Interviewer: The target is a DUF4219 domain-containing protein from Prunus armeniaca, possibly just one domain of it: MERQYGSSSHPPQFNGENYGEWKARIQAYIWAQGDDVWDLVLEGYAAPTKTERTIEKRKIETKDGVEEKDVVVSEFQIPKPKIEWTAEEKAMSVYNQKGIHAIFVAISSEQFAHIRNCKTSKEVWDNLIIVQGE

The starting binder is a nanobody, numbered sequentially along its chain: QVQLQESGGGLVQAGGSLRLSCAASRSIDEFDYTNWYRQPPGMQRELVATIFSAGITIYADSVKGRFTISRDRARNTVYLQMNSLKPEDTGVYYCNAELEDEETGERLDYWGQGTQVTVSS

Computed backbone of the complex, before any changes:
């Protein structure tokens, strides 16, 4: 009975009034979910990527004649498939999900519609003023 | 598109149990999280429980220790086991899932139609 005096497992709900007070309380709730969760709200989550290479076989003249060699001609980043994610990469994704979840379940469906295009907890947080209705 | 269908609601006496099901038309591994909400008569919808993609769960204080959210990946179904039911648990229970569309990057949410739970004293 004495451990919690309010819903620490339930994010504070936004009723459309006192936005500044609510924002401070939702920040405290998110931070209580873990420093890593709050850090991603501040710093921004990025999904893991991996390097993709384009390779060409080129014929190269040597003293012994012509040899074929693989030459890297381009490198670029592509999304890393989830099956290849490390435990740390999976954890970071969950921290982002927790940040997003805390806010999305704390607002009405009408307010959610205004910020549903945000893809990270940082984007949700940075655009949160929109739920104020103006 | 994802379709969610709730089932398992009904009339039960206080102290009883029900298990709600939320069947998805696609793999539930695609969801970032799945929520159960409830809407008591004459009140606003409220969050009951969440299960995240990694299996971590969150519960409203009012249901902690009585309700358990779980999933069966083979059946693409998320469950809410409700034990020690009280008249206050009466309401329409909704399943909601959110995911990021891998092609567009947009966040999408889906809702079921709801299933009625009535707990009589």
């Amino acid at each position: 009975m004495e451990r919690q005096y309010g819903s620490s497992s339930h994010p504070p709900q936004f009723n459309g009034e006192n936005y500044g007070e609510w924002k401070a309380r939702i920040q405290a709730y998110i931070w209580a979910q873990g420093d890593d969760v709050w850090d991603l709200v501040l710093e921004g989550y990025a999904a893991p990527t991996k390097t993709e290479r384009t390779i060409e076989k080129r014929k190269i003249e040597t003293k012994d004649g012509v040899e074929e060699k693989d030459v890297v001609v381009s490198e670029f980043q592509i999304p890393k498939p989830k099956i290849e994610w490390t435990a740390e990469e999976k954890a970071m994704s969950v921290y982002n999900q927790k940040g997003i979840h805390a806010i999305f379940v704390a607002i009405s469906s009408e307010q959610f519609a205004h910020i549903r295009n945000c893809k990270t907890s940082k984007e949700v947080w940075d655009n949160l003023i929109i739920v104020q209705g103006e | 598109q994802v379709q969610l269908q709730e089932s398992g609601g009904g009339l039960v006496q206080a102290g009883g149990s029900l298990r709600l099901s939320c069947a998805a038309s696609r793999s539930i591994d695609e969801f970032d999280y799945t929520n159960w909400y409830r809407q008591p008569p004459g009140m606003q919808r409220e969050l009951v429980a969440t299960i995240f993609s990694a299996g971590i769960t969150i519960y409203a204080d009012s249901v902690k220790g009585r309700f358990t959210i779980s999933r069966d990946r083979a059946r693409n179904t998320v469950y809410l086991q409700m034990n020690s039911l009280k008249p206050e648990d009466t309401g329409v229970y909704y399943c909601n899932a959110e995911l990021e569309d891998e092609e567009t990057g947009e966040r999408l949410d889906y809702w079921g139609q709801g299933t009625q739970v009535t707990v009589s004293s």

How does it sit?

Designer: The structures and outcomes here all come from computed models of the complex, not from measurement. The nanobody lies against a target helix carrying Q97, K98 and H101. Binder residues Y33, T50 and F52 pack against H101, while N35 and T50 hydrogen-bond to it. On one flank, the binder's CDR2 reaches the target loop at S9. On the other, CDR3 meets the target's F112, R116 and K119.

Interviewer: What does the swap I56→D in the binder's CDR2 do?

Designer: Predicted affinity rises, and this mutant becomes the working design. Isoleucine only rests against the target's K98, whereas aspartate forms a salt bridge with it, which probably explains the gain. Binder I58 also picks up contact with target H101, and the backbone of binder G105 hydrogen-bonds to target K119.

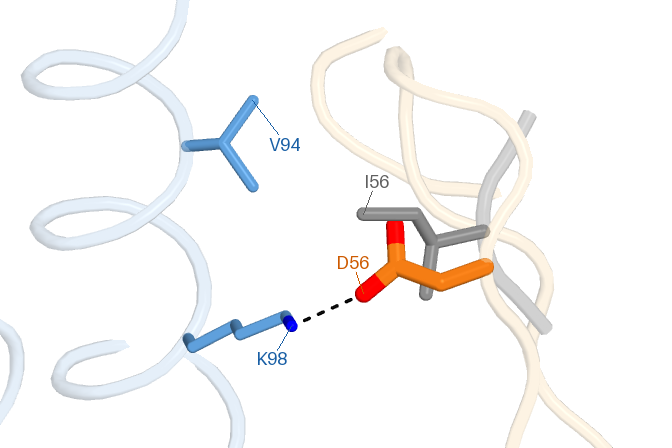
I56→D near target V94 and K98, with the old side chain gray, the new one orange and target residues blue. Only one of the repeated predictions is pictured each time, with dashes for its possible hydrogen bonds; the discussion ignores those that don't recur across predictions.

Interviewer: And D56→N at the same position?

Designer: It ranks lower than the working design, so aspartate stays. Asparagine is similar in shape but uncharged, and it hardly reaches the target's K98, suggesting that charge holds the pair together. The backbone hydrogen bonds from binder Y59 to S9 and G105 to K119 also go, despite a new salt bridge between binder D32 and target K82.

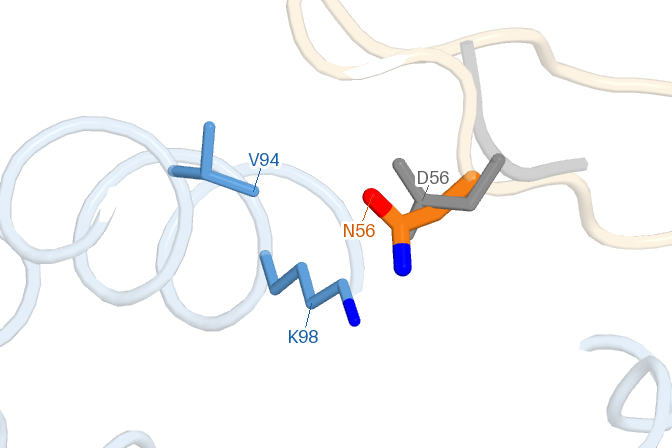
D56→N, with target V94 and K98.

Interviewer: What about D109→Y in CDR3?

Designer: The ranking is essentially unchanged, and D109 is kept. Aspartate lies against the target's F112 and makes a salt bridge with R116. Tyrosine packs against both and hydrogen-bonds to the R116 backbone, apparently an even trade.

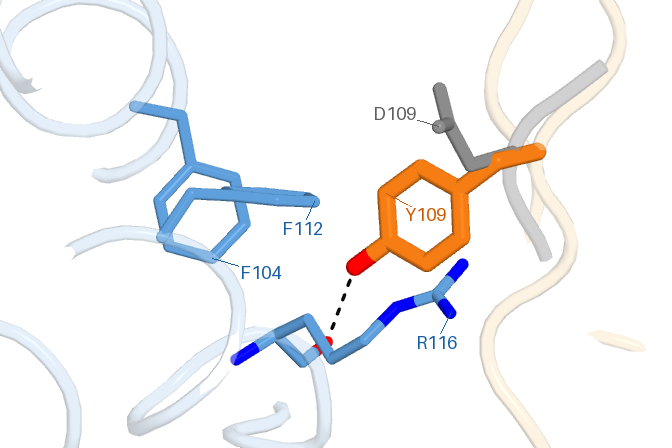
D109→Y, with target F104, F112 and R116.

Interviewer: How does Y33→L in CDR1 fare?

Designer: It scores far below the working design and is dropped. Leucine still touches the target's H101, but binder I58 no longer does, and binder S53 loses its hydrogen bond to target Q97 as R107 gains one. A branched side chain may be a poor substitute for a broad, flat ring beside the histidine.

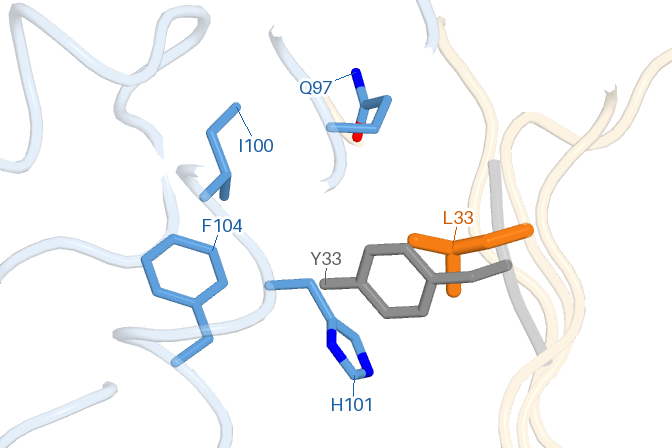
Y33→L, with target Q97, I100, H101 and F104.

Interviewer: What happens with F52→S in CDR2?

Designer: Predicted affinity falls sharply, so F52 stays. Phenylalanine spans the target's Q97, K98 and H101, and with serine the prediction finds no reliable placement for the nanobody. Such a small side chain presumably leaves that stretch of helix uncovered.

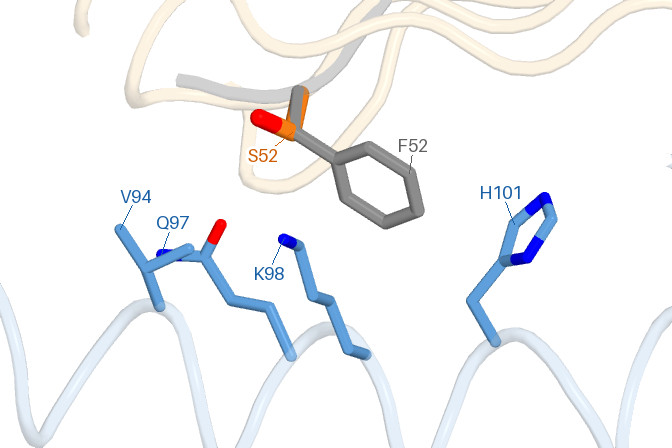
F52→S laid onto the earlier design's pose, with target V94, Q97, K98 and H101.

Interviewer: And G105→K in CDR3?

Designer: This mutant scores about level with the working design, which keeps its glycine. Both residues hydrogen-bond to the target's K119 through the backbone, so the side chain seems to add little.

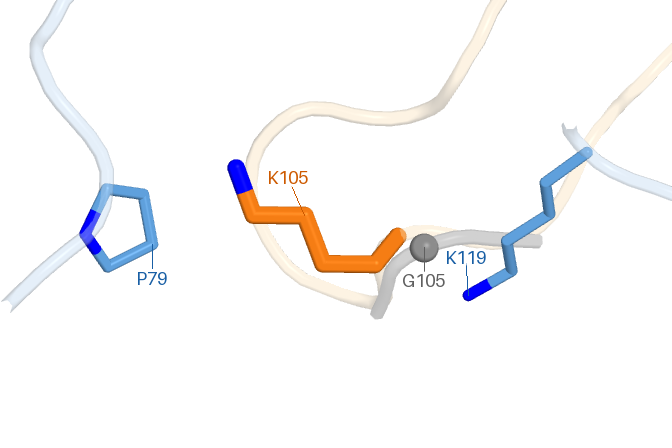
G105→K, with target P79 and K119.

Interviewer: What does Y59→S in CDR2 do?

Designer: The ranking hardly moves, and the swap isn't carried forward. Serine preserves the backbone hydrogen bond to the target's S9, which needs no ring. Elsewhere, binder R107 gains contact with target K119 while G105 loses its bond there, and binder F52 slips off target Q97.

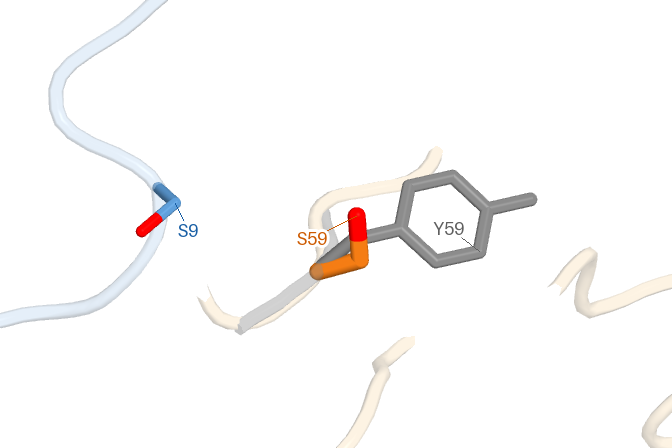
Y59→S, with target S9.

Interviewer: Back at position 56, what about D56→L?

Designer: Predicted affinity holds about steady, and aspartate remains. The salt bridge to the target's K98 gives way to packing against Q97, K98 and H101, with the nanobody in a different pose. Nonpolar contact may compensate for the charge, though the changed pose makes this more than a simple exchange.

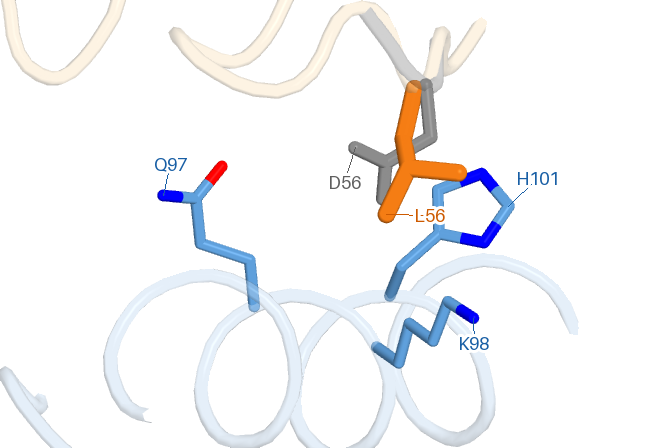
D56→L with the old binder laid onto the new pose, showing target Q97, K98 and H101.

Interviewer: How does N35→E in CDR1 turn out?

Designer: It ranks much lower and is set aside. Glutamate hydrogen-bonds to the target's H101 just as asparagine does, but binder I58 loses contact with H101, and Y59 loses its bond to target S9. My inference is that a longer, charged side chain fits badly in this close-packed area.

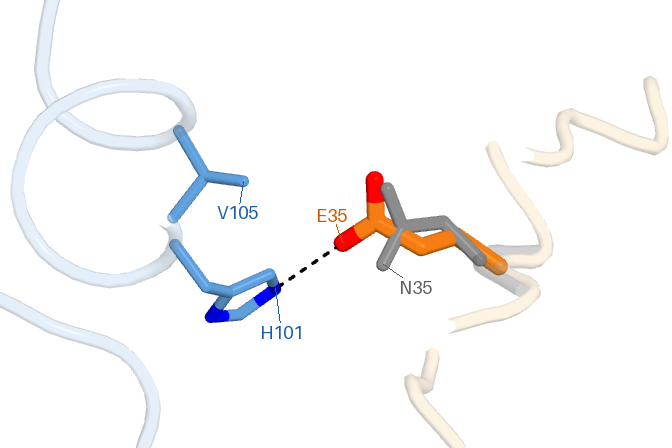
N35→E, with target H101 and V105.

Interviewer: What if position 33 takes the swap Y33→R?

Designer: Predicted affinity falls steeply, and tyrosine stays. The ring's contact with the target's H101 gives way to a complex too uncertain to read. Arginine is large but flexible and charged, so bulk alone doesn't seem to suffice.

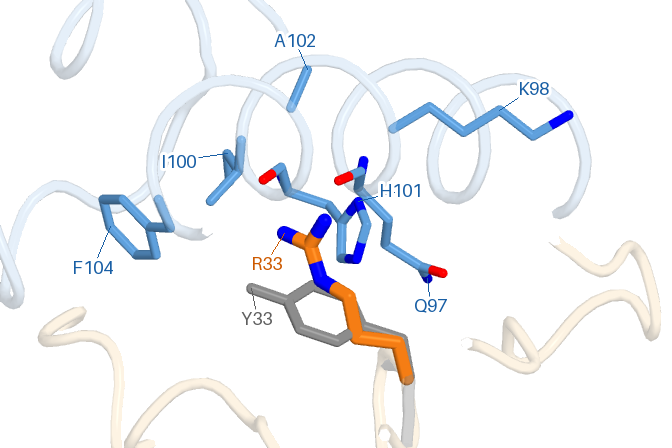
Y33→R laid onto the earlier design's pose, with target Q97, K98, I100, H101, A102 and F104.

Interviewer: And F52→L?

Designer: That mutant scores well below the working design and is discarded. As with serine, no trustworthy pose emerges. Leucine is hydrophobic too, so covering the target's Q97, K98 and H101 probably depends on the ring's size and shape.

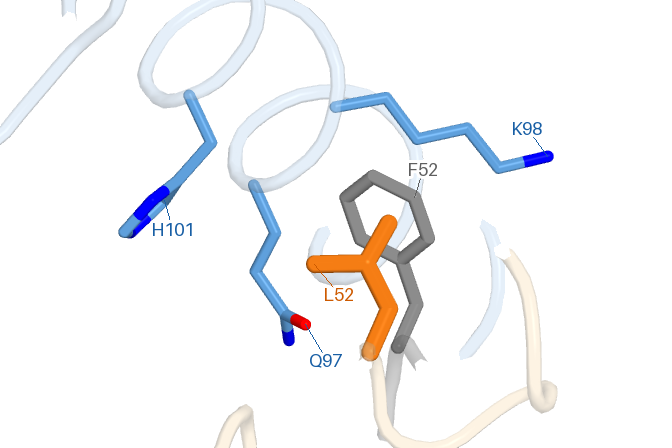
F52→L, with target Q97, K98 and H101.

Interviewer: What about Y33→D?

Designer: It ranks far lower, leaving the working design as it is. Aspartate is short and charged, and the model cannot settle on a binding arrangement. Alongside leucine and arginine, this suggests that tyrosine's aromatic face suits the target's H101.

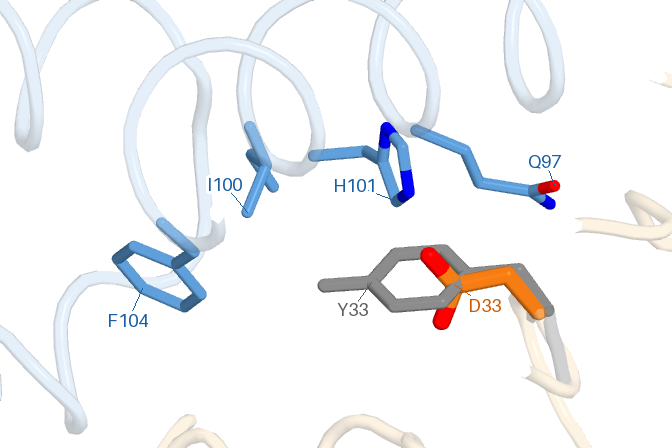
Y33→D laid onto the earlier design's pose, with target Q97, I100, H101 and F104.

Interviewer: How about T50→N in CDR2?

Designer: Predicted affinity drops a long way, so threonine is retained. Asparagine still touches and hydrogen-bonds to the target's H101, but the pose shifts. Binder I58 leaves H101, and the backbone bonds to target S9 and K119 disappear. The slightly longer side chain may keep its own bond by displacing the rest of the nanobody.

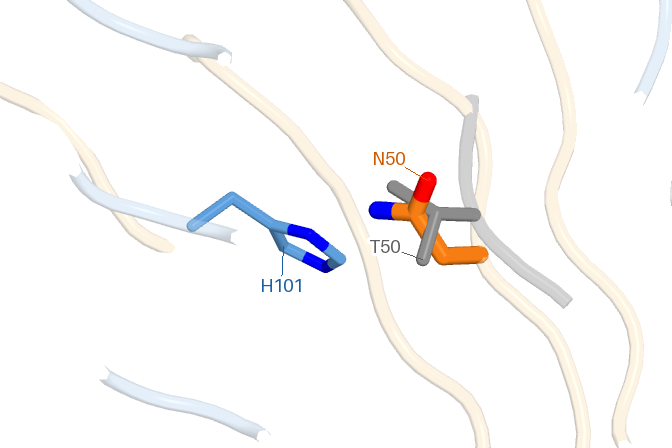
T50→N, with target H101.

Interviewer: What does D32→F in CDR1 do?

Designer: It ranks higher and becomes the working design. Both residues lie against the target's Q97, but a ring offers more surface and has no charge to shield from water, which may help. Binder R107 gains a hydrogen bond to Q97, while F52 and S53 lose their contacts there and Y59 loses its bond to target S9. The contacts alone don't account for the gain.

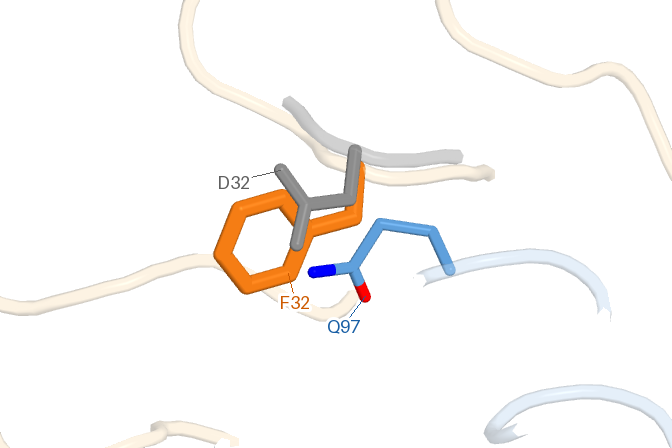
D32→F, with target Q97.

Interviewer: And R107→D in CDR3?

Designer: This mutant scores far below the working design, so arginine stays. Arginine hydrogen-bonds to the target's Q97 and lies along I100 and F104. Aspartate instead forms a salt bridge with target R116, and the pose shifts. Binder F52 and S53 regain Q97, but A54 leaves target V94 and G105 loses its bond to K119. The new charge pair apparently cannot replace arginine's long reach along the helix.

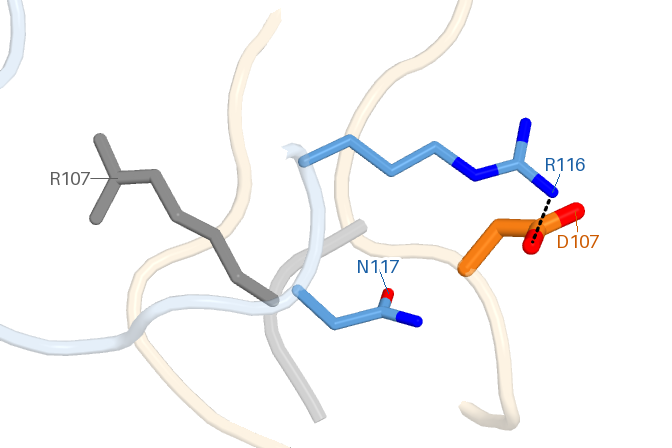
R107→D with the old binder laid onto the new pose, showing target R116 and N117.

Interviewer: What comes of A54→S in CDR2?

Designer: Predicted affinity rises, and the swap joins the working design. Serine touches the target's V94 as alanine does. Around it, binder Y33 gains contact with target Q97, D56 adds packing against K98, and Y59 recovers its bond to S9. The hydroxyl has no evident partner on the target, so the benefit may be indirect, through how the loop sits.

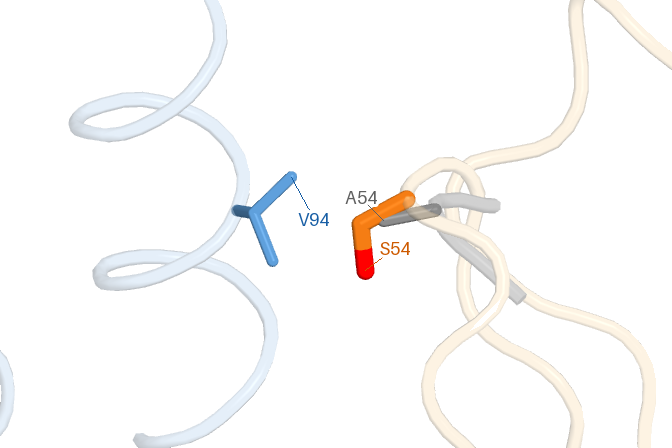
A54→S, with target V94.

Interviewer: Which design ranks highest overall?

Designer: The one combining I56→D, D32→F and A54→S. It ranks far above the start, and its interface is predicted with confidence. Its sequence is: QVQLQESGGGLVQAGGSLRLSCAASRSIDEFFYTNWYRQPPGMQRELVATIFSSGDTIYADSVKGRFTISRDRARNTVYLQMNSLKPEDTGVYYCNAELEDEETGERLDYWGQGTQVTVSS

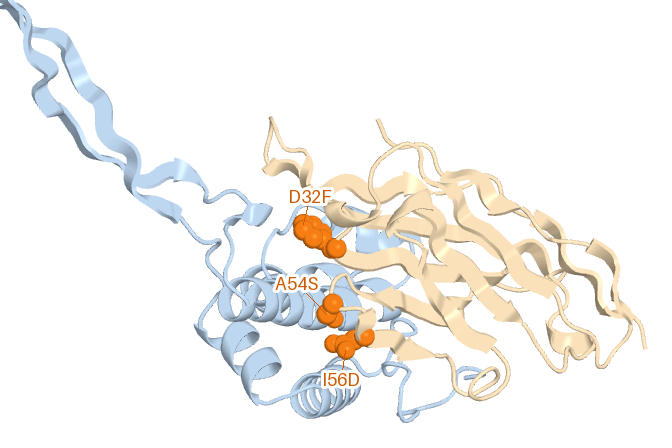
The whole final complex, with the target pale blue, the binder pale orange and side chains that differ from the start as orange spheres.

Interviewer: So what does this target want from a binder?

Designer: The predictions favor a close fit around the target's H101, with the aromatic rings of binder Y33 and F52 for packing and compact, neutral N35 and T50 for hydrogen bonds. Along the same helix, they favor phenylalanine at binder position 32 against Q97, serine at 54 beside V94, and arginine at 107 reaching Q97, I100 and F104. At 56, aspartate pairs well with K98, though leucine does about as well in another pose.

The flanks look more tolerant, since binder positions 59 and 105 bond through the backbone, and 109 accepts aspartate or tyrosine. The swaps to avoid, going by the predictions, are those that remove the ring at 33 or 52, lengthen 35 or 50, put asparagine at 56, or place a short acid at 107.